The target was a protein from Chloroflexota that contains a class 1 helix-hairpin-helix DNA-binding motif; the sequence used may represent a single domain.

Target sequence: MDAILSNVGIESSADLSYIGIYIPEEGEEQSPQKIDINRAESWLFEALPGIGETRARAIVDYRSENGQFKRIEDLLQVKGIGQGTFDEIKDYITVSDSKTF

The binder was a nanobody of 119 residues, numbered sequentially along its chain rather than by an antibody scheme.

Starting sequence: EVQLLESGGGLVQPGGSLRLSCAASGRTSLIGLMAWFRQAPGKERELVSEIKKGGGTNYADSVKGRFTISRDNSKNTLYLQMNSLKPEDTAVYYCNAVVLADRLVTLYWGQGTLVTVSS

Structure prediction before any mutation:
């Protein structure tokens, strides 16, 4: 169960879930992940193709105003994110609270 | 794989300047974004500044106008020029790189460099 925190959220002595990424403990190797759209902040969304400052902030604002995303496709409800942009980023993102395996 | 090594930290008086460096090696062509974070004693790690592969930058409000992020692509080195330093800038500063490859995201972190601002 706890090893299934998709893409983010384990640190040596601190919970850094508010920044939406996993920070390895000292001595751990970095591992590939997906960005949790319910935890990531705008700076990390800007690493995604087609997601600049405006779109990244729109994702965070939508989540704050409308509650957590239930599926990655819910990003299509965010202003400025259409099907083309979603298709470019969908492989890099996840919603970890849905117990995706 | 990407390795990051920070340098340039030290003790400086208020109002002083420091320049931090972060040398990146390995598969650096896949880096989409680099950033500086900092963590003061007893506080959570916070974003200081970021620079995207295309050159766009952002800054935390607390450092705007005082700090400048830049990147030398020929040396694969990220810089943070810190001017007008204040005691509240005291922290360990971490370099971060975000790599998108093979439909996965990998974050790389350096070991940190300590900046102390005090009289």
């Amino acid at each position: 169960m706890d090893a299934i925190l998709s893409n983010v959220g384990i640190e040596s002595s601190a919970d850094l879930s508010y920044i939406g990424i996993y920070i390895p403990e000292e001595g751990e190797e970095q591992s590939p992940q997906k960005i949790d759209i319910n935890r990531a902040e705008s700076w990390l969304f800007e690493a995604l193709p087609g997601i600049g400052e405006t779109r990244a902030r729109a994702i965070v604002d939508y989540r704050s105003e409308n509650g957590q995303f239930k599926r990655i496709e819910d990003l299509l409800q965010v202003k400025g994110i259409g099907q083309g942009t979603f298709d470019e980023i969908k492989d890099y993102i996840t919603v970890s609270d849905s117990k995706t395996f | 794989e990407v390795q990051l090594l920070e340098s340039g930290g030290g003790l400086v008086q208020p109002g002083g300047s420091l320049r931090l460096s972060c040398a990146a090696s390995g598969r650096t062509s896949l880096i989409g974004l680099m950033a500086w974070f900092r963590q003061a004693p007893g506080k959570e790690r916070e974003l200081v500044s970021e620079i995207k592969k295309g050159g766009g930058t952002n800054y935390a409000d607390s450092v705007k106008g005082r700090f400048t992020i830049s990147r030398d692509n020929s040396k694969n080195t990220l810089y943070l020029q810190m001017n007008s330093l204040k005691p509240e800038d005291t922290a360990v500063y971490y370099c971060n790189a975000v790599v998108l490859a093979d439909r996965l995201v990998t974050l790389y972190w350096g070991q940190g460099t300590l900046v102390t601002v005090s009289s």

The site on the target centred on a helix bearing Trp43, Leu44, Glu46 and Ala47, flanked by Ile21, the loop from Pro32 to Ile35, and Asp91 and Tyr92. All structures and binding effects described here were computed, not measured. Each variant was made from, and compared with, the best design so far, termed the incumbent.

## Variant 1: Leu107Arg

Leu107, in the binder's CDR3, packed against the target's Ile21. The Leu107Arg mutation was predicted to compromise affinity, and the starting design was retained. No reliable pose emerged, although a charged side chain would plausibly be a poor partner for isoleucine.

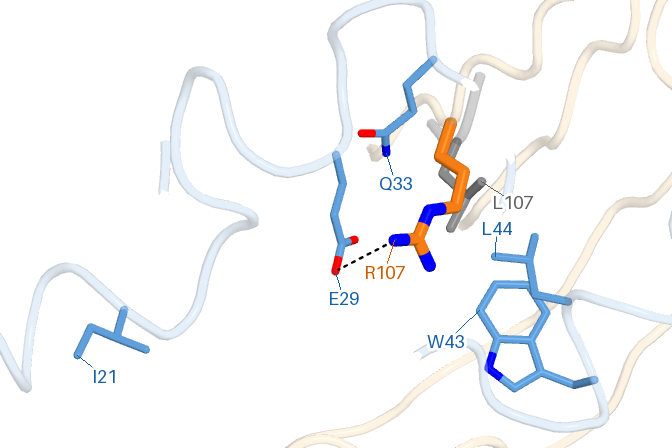
Leu107Arg near the target's Ile21, Trp43 and Leu44, with the old side chain in gray, the new one in orange and target residues in blue. These views use one predicted model apiece and draw its polar contacts as dashes; the description keeps to bonds found in a majority of the models.

## Variant 2: Leu107Tyr

Leu107Tyr placed an aromatic ring at the same contact with Ile21. Relative to the incumbent, predicted binding deteriorated. The pose was again uncertain, so poor accommodation of the larger ring remained a conjecture.

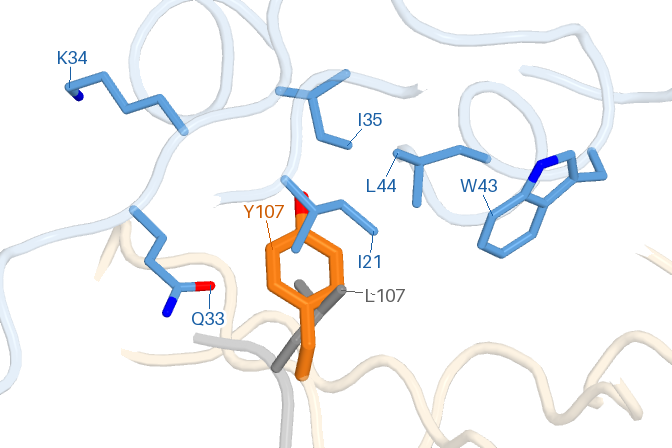
Leu107Tyr near the target's Ile21, Ile35, Trp43 and Leu44.

## Variant 3: Leu104His

The CDR3 residue Leu104 lay against the target's Pro32, Gln33 and Lys34. The computed outcome of Leu104His was positive for binding, and this variant became the incumbent. The pose shifted and histidine touched only Pro32, so the local contacts did not explain the gain.

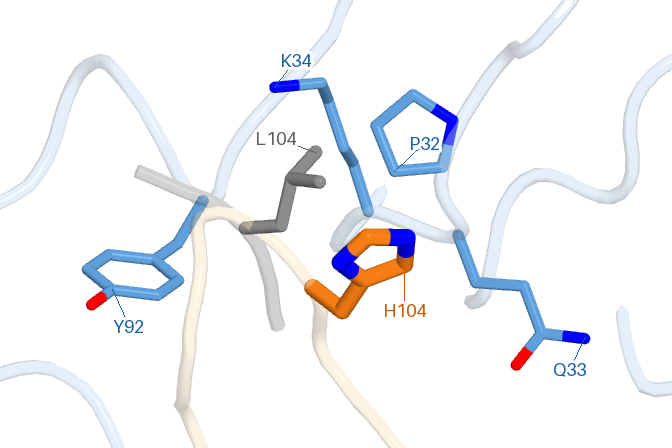
Leu104His with the target's Pro32, Gln33 and Lys34.

## Variant 4: Glu50Phe

In CDR2, Glu50 packed on the target's Trp43, close to the like charge of Glu46. The Glu50Phe mutation was predicted to boost affinity and was carried forward. Phenylalanine packed on both residues, and the binder's Lys52 gained a hydrogen bond to the backbone of the target's Ile51. Replacing charge repulsion with a well-fitting nonpolar group probably accounted for the benefit.

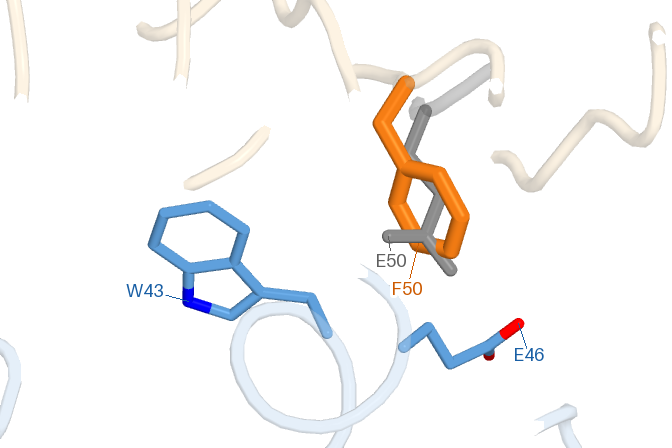
Glu50Phe with the target's Trp43 and Glu46.

## Variant 5: Leu107Asp

By this stage, the binder's Leu107 contacted Leu16, Ile19 and Ile21 of the target. With Leu107Asp, predicted binding deteriorated sharply, and the variant was discarded. Aspartate no longer reached Leu16, and the binder's Arg103 lost its backbone hydrogen bond to the target's Lys34. Holding a carboxylate against the isoleucines probably cost hydration without compensation.

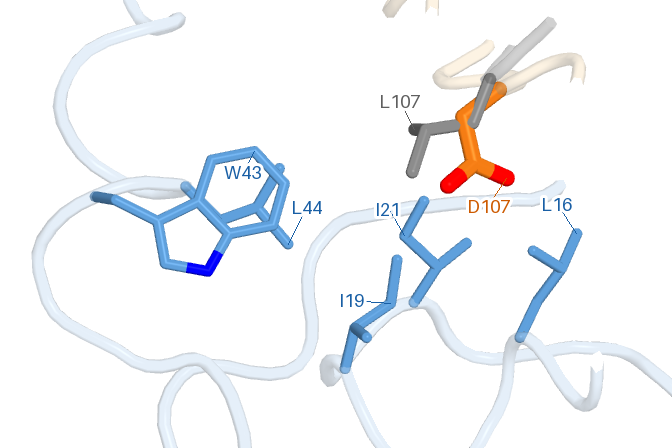
Leu107Asp with the target's Leu16, Ile19 and Ile21.

## Variant 6: Phe50Met

Phe50Met exchanged the ring resting on the target's Trp43 and Glu46 for a flexible chain. Computed against the incumbent, the outcome was negative. Methionine merely grazed Glu46, and the pose shifted, separating the binder's Val98 from Trp43 and its Leu107 from Ile19. Nonpolar character alone seemed insufficient without packing on the tryptophan.

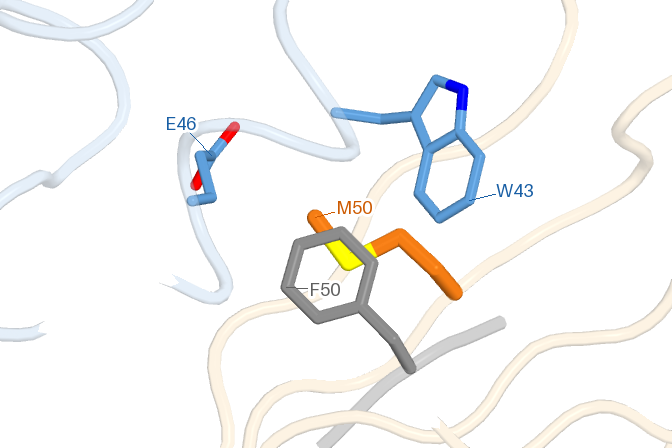
Phe50Met with the target's Trp43 and Glu46.

## Variant 7: Leu100Tyr

Leu100 of CDR3 sat against the target's Ala47, Leu48 and Tyr92. The Leu100Tyr mutation was predicted to compromise affinity severely. Tyrosine kept those partners and hydrogen-bonded to the backbone of Ala47 and Leu48, but the pose moved, and the binder's Leu33 and Lys52 lost contacts with Glu46, including a salt bridge. The larger residue apparently displaced the binder at a cost that new contacts could not repay.

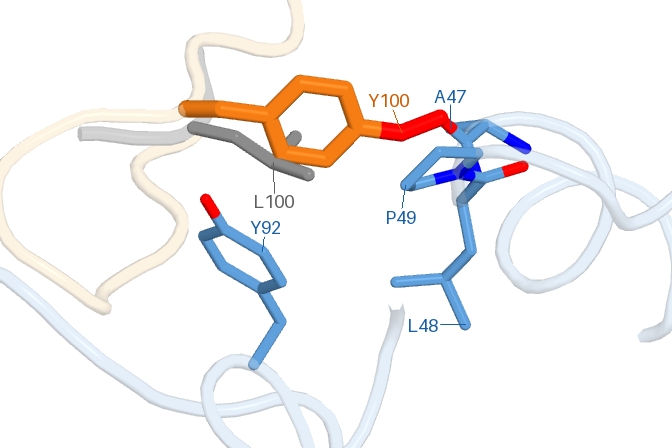
Leu100Tyr with the target's Ala47, Leu48 and Tyr92, the old binder laid onto the new pose.

## Variant 8: Gly32Gln

Gly32, in CDR1, had no stable contact with the target. With Gly32Gln, predicted binding improved, giving a new incumbent. Glutamine packed on the target's Ala47, and the binder's Lys52 gained a hydrogen bond to the backbone of Glu46. The added side chain probably filled unused space beside the helix.

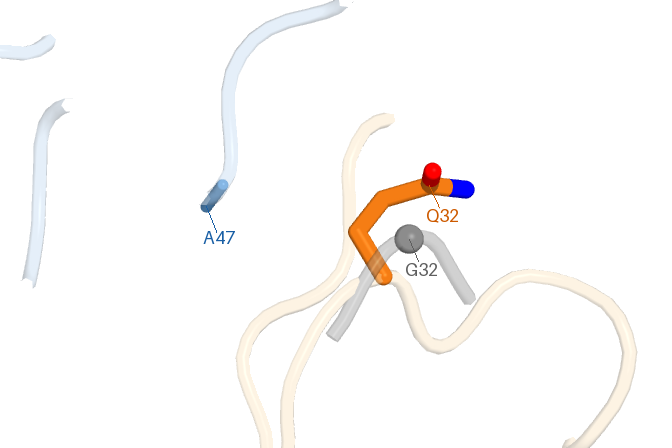
Gly32Gln with the target's Ala47.

## Variant 9: Lys53Arg

Lys53 of CDR2 made no persistent target contact. The computed outcome of Lys53Arg was essentially flat, and lysine was kept. Arginine also found no partner, as might be expected of a conservative exchange outside the interface.

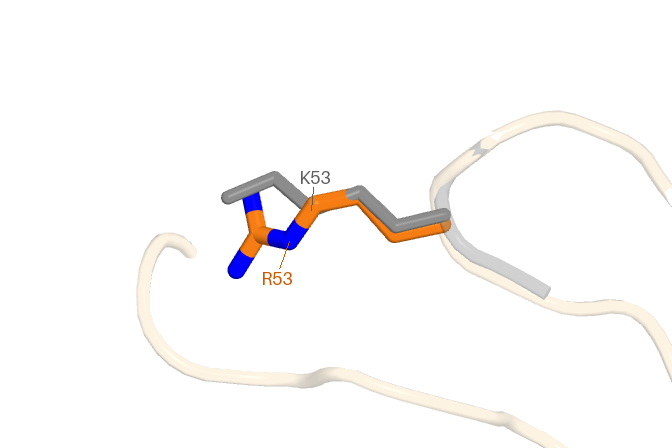
Lys53Arg, with no target residue close enough to be drawn.

## Variant 10: Ala101Gly

In CDR3, Ala101 only brushed the target's Tyr92. The Ala101Gly mutation was predicted to leave affinity about the same and was not adopted. Glycine formed a backbone hydrogen bond to Tyr92, while the binder's Leu107 lost contact with Leu16; these changes may have cancelled.

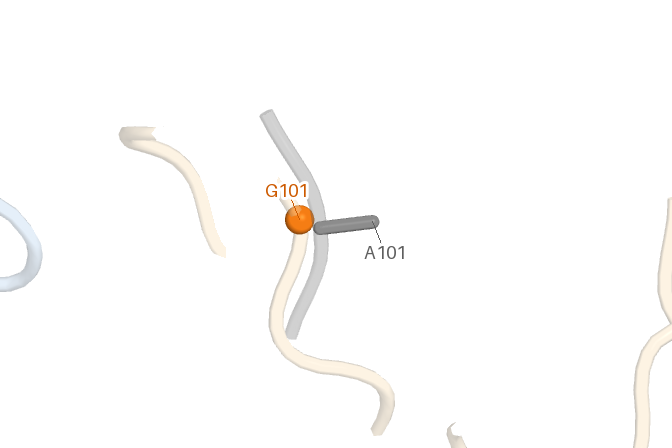
Ala101Gly, with no target residue close enough to be drawn.

## Variant 11: Asn58Lys

The CDR2 residue Asn58 made marginal contact with the target's Glu53. With Asn58Lys, predicted binding persisted largely unchanged, and the incumbent stood. Lysine formed a salt bridge with Glu53, while the binder's Leu107 parted from Leu16. A peripheral ion pair, competing with water, may have been worth little.

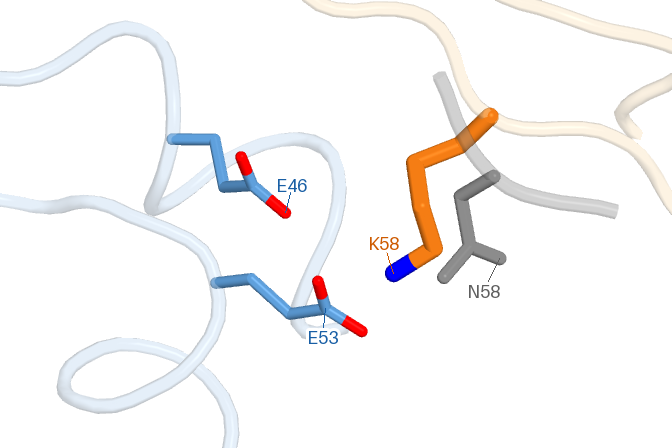
Asn58Lys with the target's Glu46 and Glu53.

## Variant 12: Phe50Leu

Phe50Leu put a branched aliphatic group in place of the ring contacting the target's Trp43 and Glu46. The computed outcome was flat, so phenylalanine stayed. Unlike methionine, leucine packed on both residues, suggesting that fit mattered more than aromaticity. The binder's Asn58 gained a hydrogen bond to Glu46, whereas Lys52 lost its bonds to that residue and Arg103 its bond to Lys34.

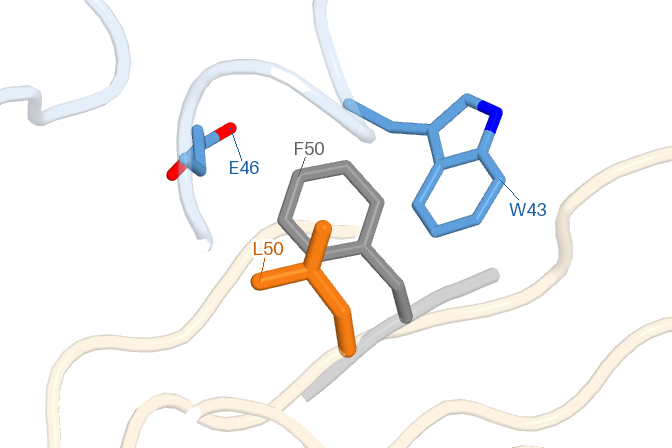
Phe50Leu with the target's Trp43 and Glu46.

## Variant 13: Val105Leu

Val105 of CDR3 packed on the target's Ile21, Ile35 and Tyr92, and paired with Gln33 through a backbone hydrogen bond. The Val105Leu mutation was predicted to weaken affinity. The pairing survived, but leucine lost Ile21 and Tyr92, and the shifted pose drew the binder's Leu107 away from Leu16 and Ile19. The space seemed too tight for a longer side chain.

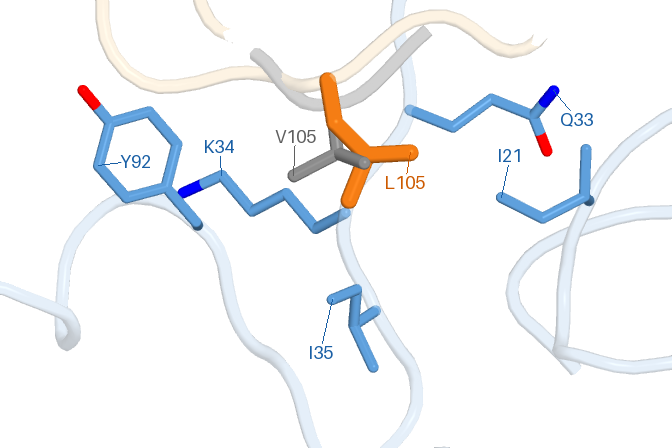
Val105Leu with the target's Ile21, Gln33, Ile35 and Tyr92, the old binder laid onto the new pose.

## Variant 14: Val105Glu

Val105Glu introduced a charge where valine met the target's Ile21, Ile35 and Tyr92. Relative to the incumbent, predicted binding deteriorated greatly. Glutamate preserved the backbone bond to Gln33, but the pose shifted, with the same packing losses as for leucine. A carboxylate in nonpolar surroundings probably compounded the penalty of extra length.

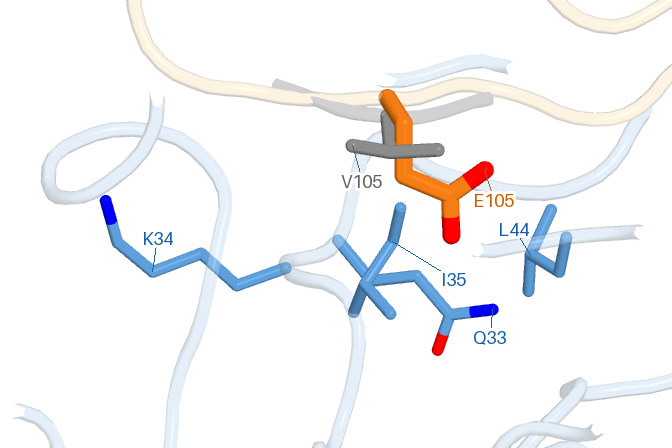
Val105Glu with the target's Gln33, Lys34 and Ile35, the old binder laid onto the new pose.

## Variant 15: Leu100Arg

Leu100Arg replaced the leucine lying against the target's Ala47, Leu48 and Tyr92. The computed outcome was negative for binding. Arginine hydrogen-bonded to the Ala47 backbone and packed on Pro49 and Tyr92, but the pose moved, costing contacts made by the binder's Lys52, Val105 and Leu107. As with tyrosine, a larger residue appeared to disturb the wider interface.

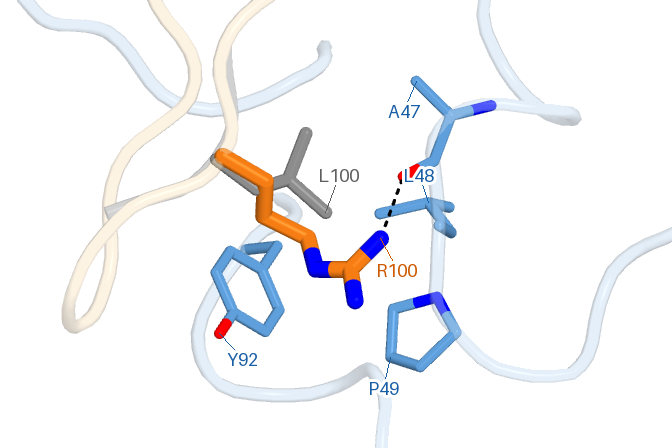
Leu100Arg with the target's Ala47, Leu48, Pro49 and Tyr92, the old binder laid onto the new pose.

## Variant 16: Thr106Leu

Thr106, in CDR3, scarcely touched the target's Gln33. The Thr106Leu mutation was predicted to spare affinity and was not carried forward. Leucine made no lasting contact, and the binder's Arg103 lost its bond to Lys34. This side chain probably contributed little to the interface.

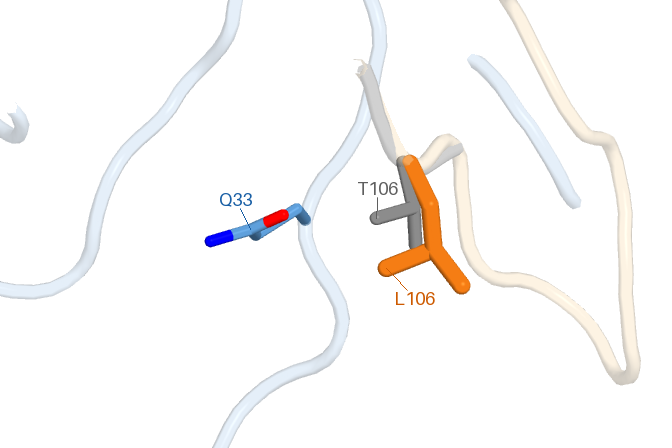
Thr106Leu with the target's Gln33.

## Variant 17: His104Val

The binder's His104 rested on the target's Pro32. With His104Val, predicted binding was about the same, and histidine was retained. Valine made the same contact, suggesting that the earlier gain over leucine did not require the imidazole ring.

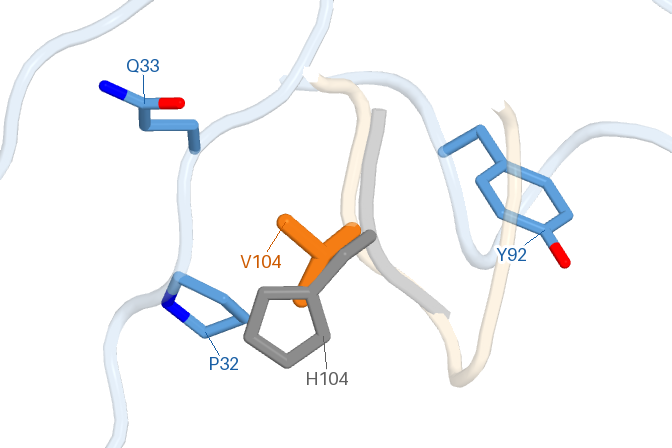
His104Val with the target's Pro32, Gln33 and Tyr92.

## Variant 18: Asn58His

Asn58His altered the CDR2 residue that grazed the target's Glu53. Computed against the incumbent, the outcome was flat, and asparagine remained. Histidine had no stable partner, and the binder's Leu107 lost Leu16. Together with the lysine result, this implied a permissive position.

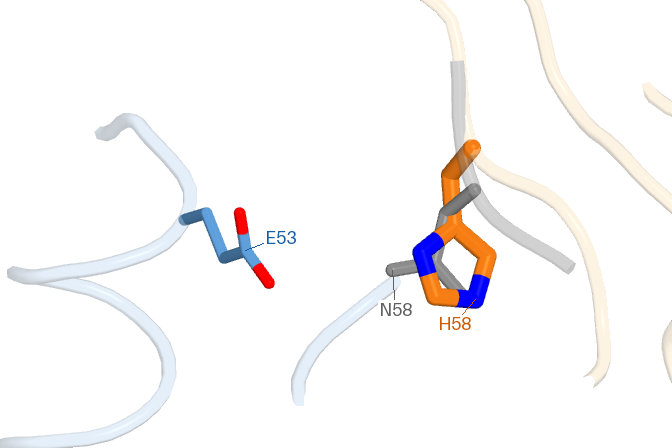
Asn58His with the target's Glu53.

## Variant 19: Arg103Lys

Arg103 of CDR3 packed on the target's Asp91, formed a salt bridge with it, and made a backbone hydrogen bond to Lys34. The Arg103Lys mutation was predicted to change affinity little and was not adopted. Lysine kept only the packing, and the binder's Leu107 lost Leu16, so these polar bonds appeared dispensable.

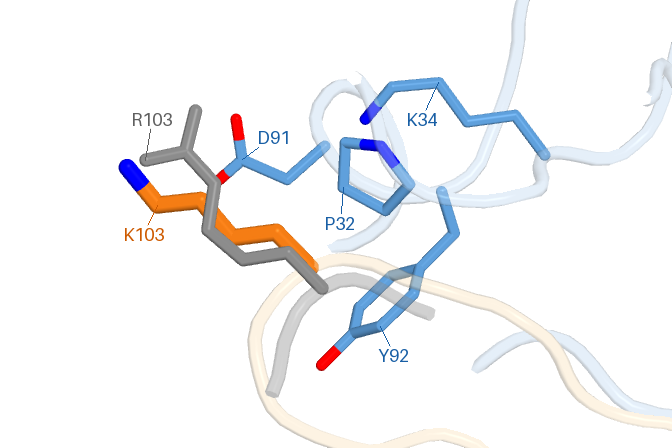
Arg103Lys with the target's Lys34, Asp91 and Tyr92.

## The resulting design

The best design was variant 8, combining Leu104His, Glu50Phe and Gly32Gln. It was predicted to bind far better than the starting nanobody, with a confidently modelled interface.

Final sequence: EVQLLESGGGLVQPGGSLRLSCAASGRTSLIQLMAWFRQAPGKERELVSFIKKGGGTNYADSVKGRFTISRDNSKNTLYLQMNSLKPEDTAVYYCNAVVLADRHVTLYWGQGTLVTVSS

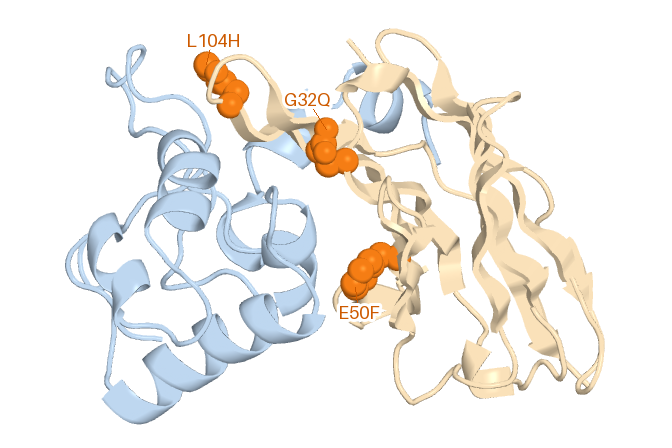
The final complex, with the target in pale blue, the binder in pale orange and the side chains that differ from the start as orange spheres.

The predictions favored closely fitted nonpolar contacts. The target's Trp43 was covered by the binder's Leu33, Phe37, Leu47, Val98 and residue 50, where phenylalanine or leucine served better than methionine, and an acid beside Glu46 was disfavored. Glutamine at binder position 32 added useful packing on Ala47, while Lys52 supplied a complementary charge for Glu46.

In CDR3, the models preferred compact aliphatic residues: Leu100 against the target's Ala47, Leu48 and Tyr92; Val105 against Ile21, Ile35 and Tyr92; and Leu107 against Leu16, Ile19 and Ile21. Histidine or valine suited position 104, beside Pro32, whereas positions 53, 58, 101, 103 and 106 tolerated the substitutions tested. Above all, the predictions favored avoiding charge or extra bulk at binder positions 100, 105 and 107, even where a replacement offered new hydrogen bonds.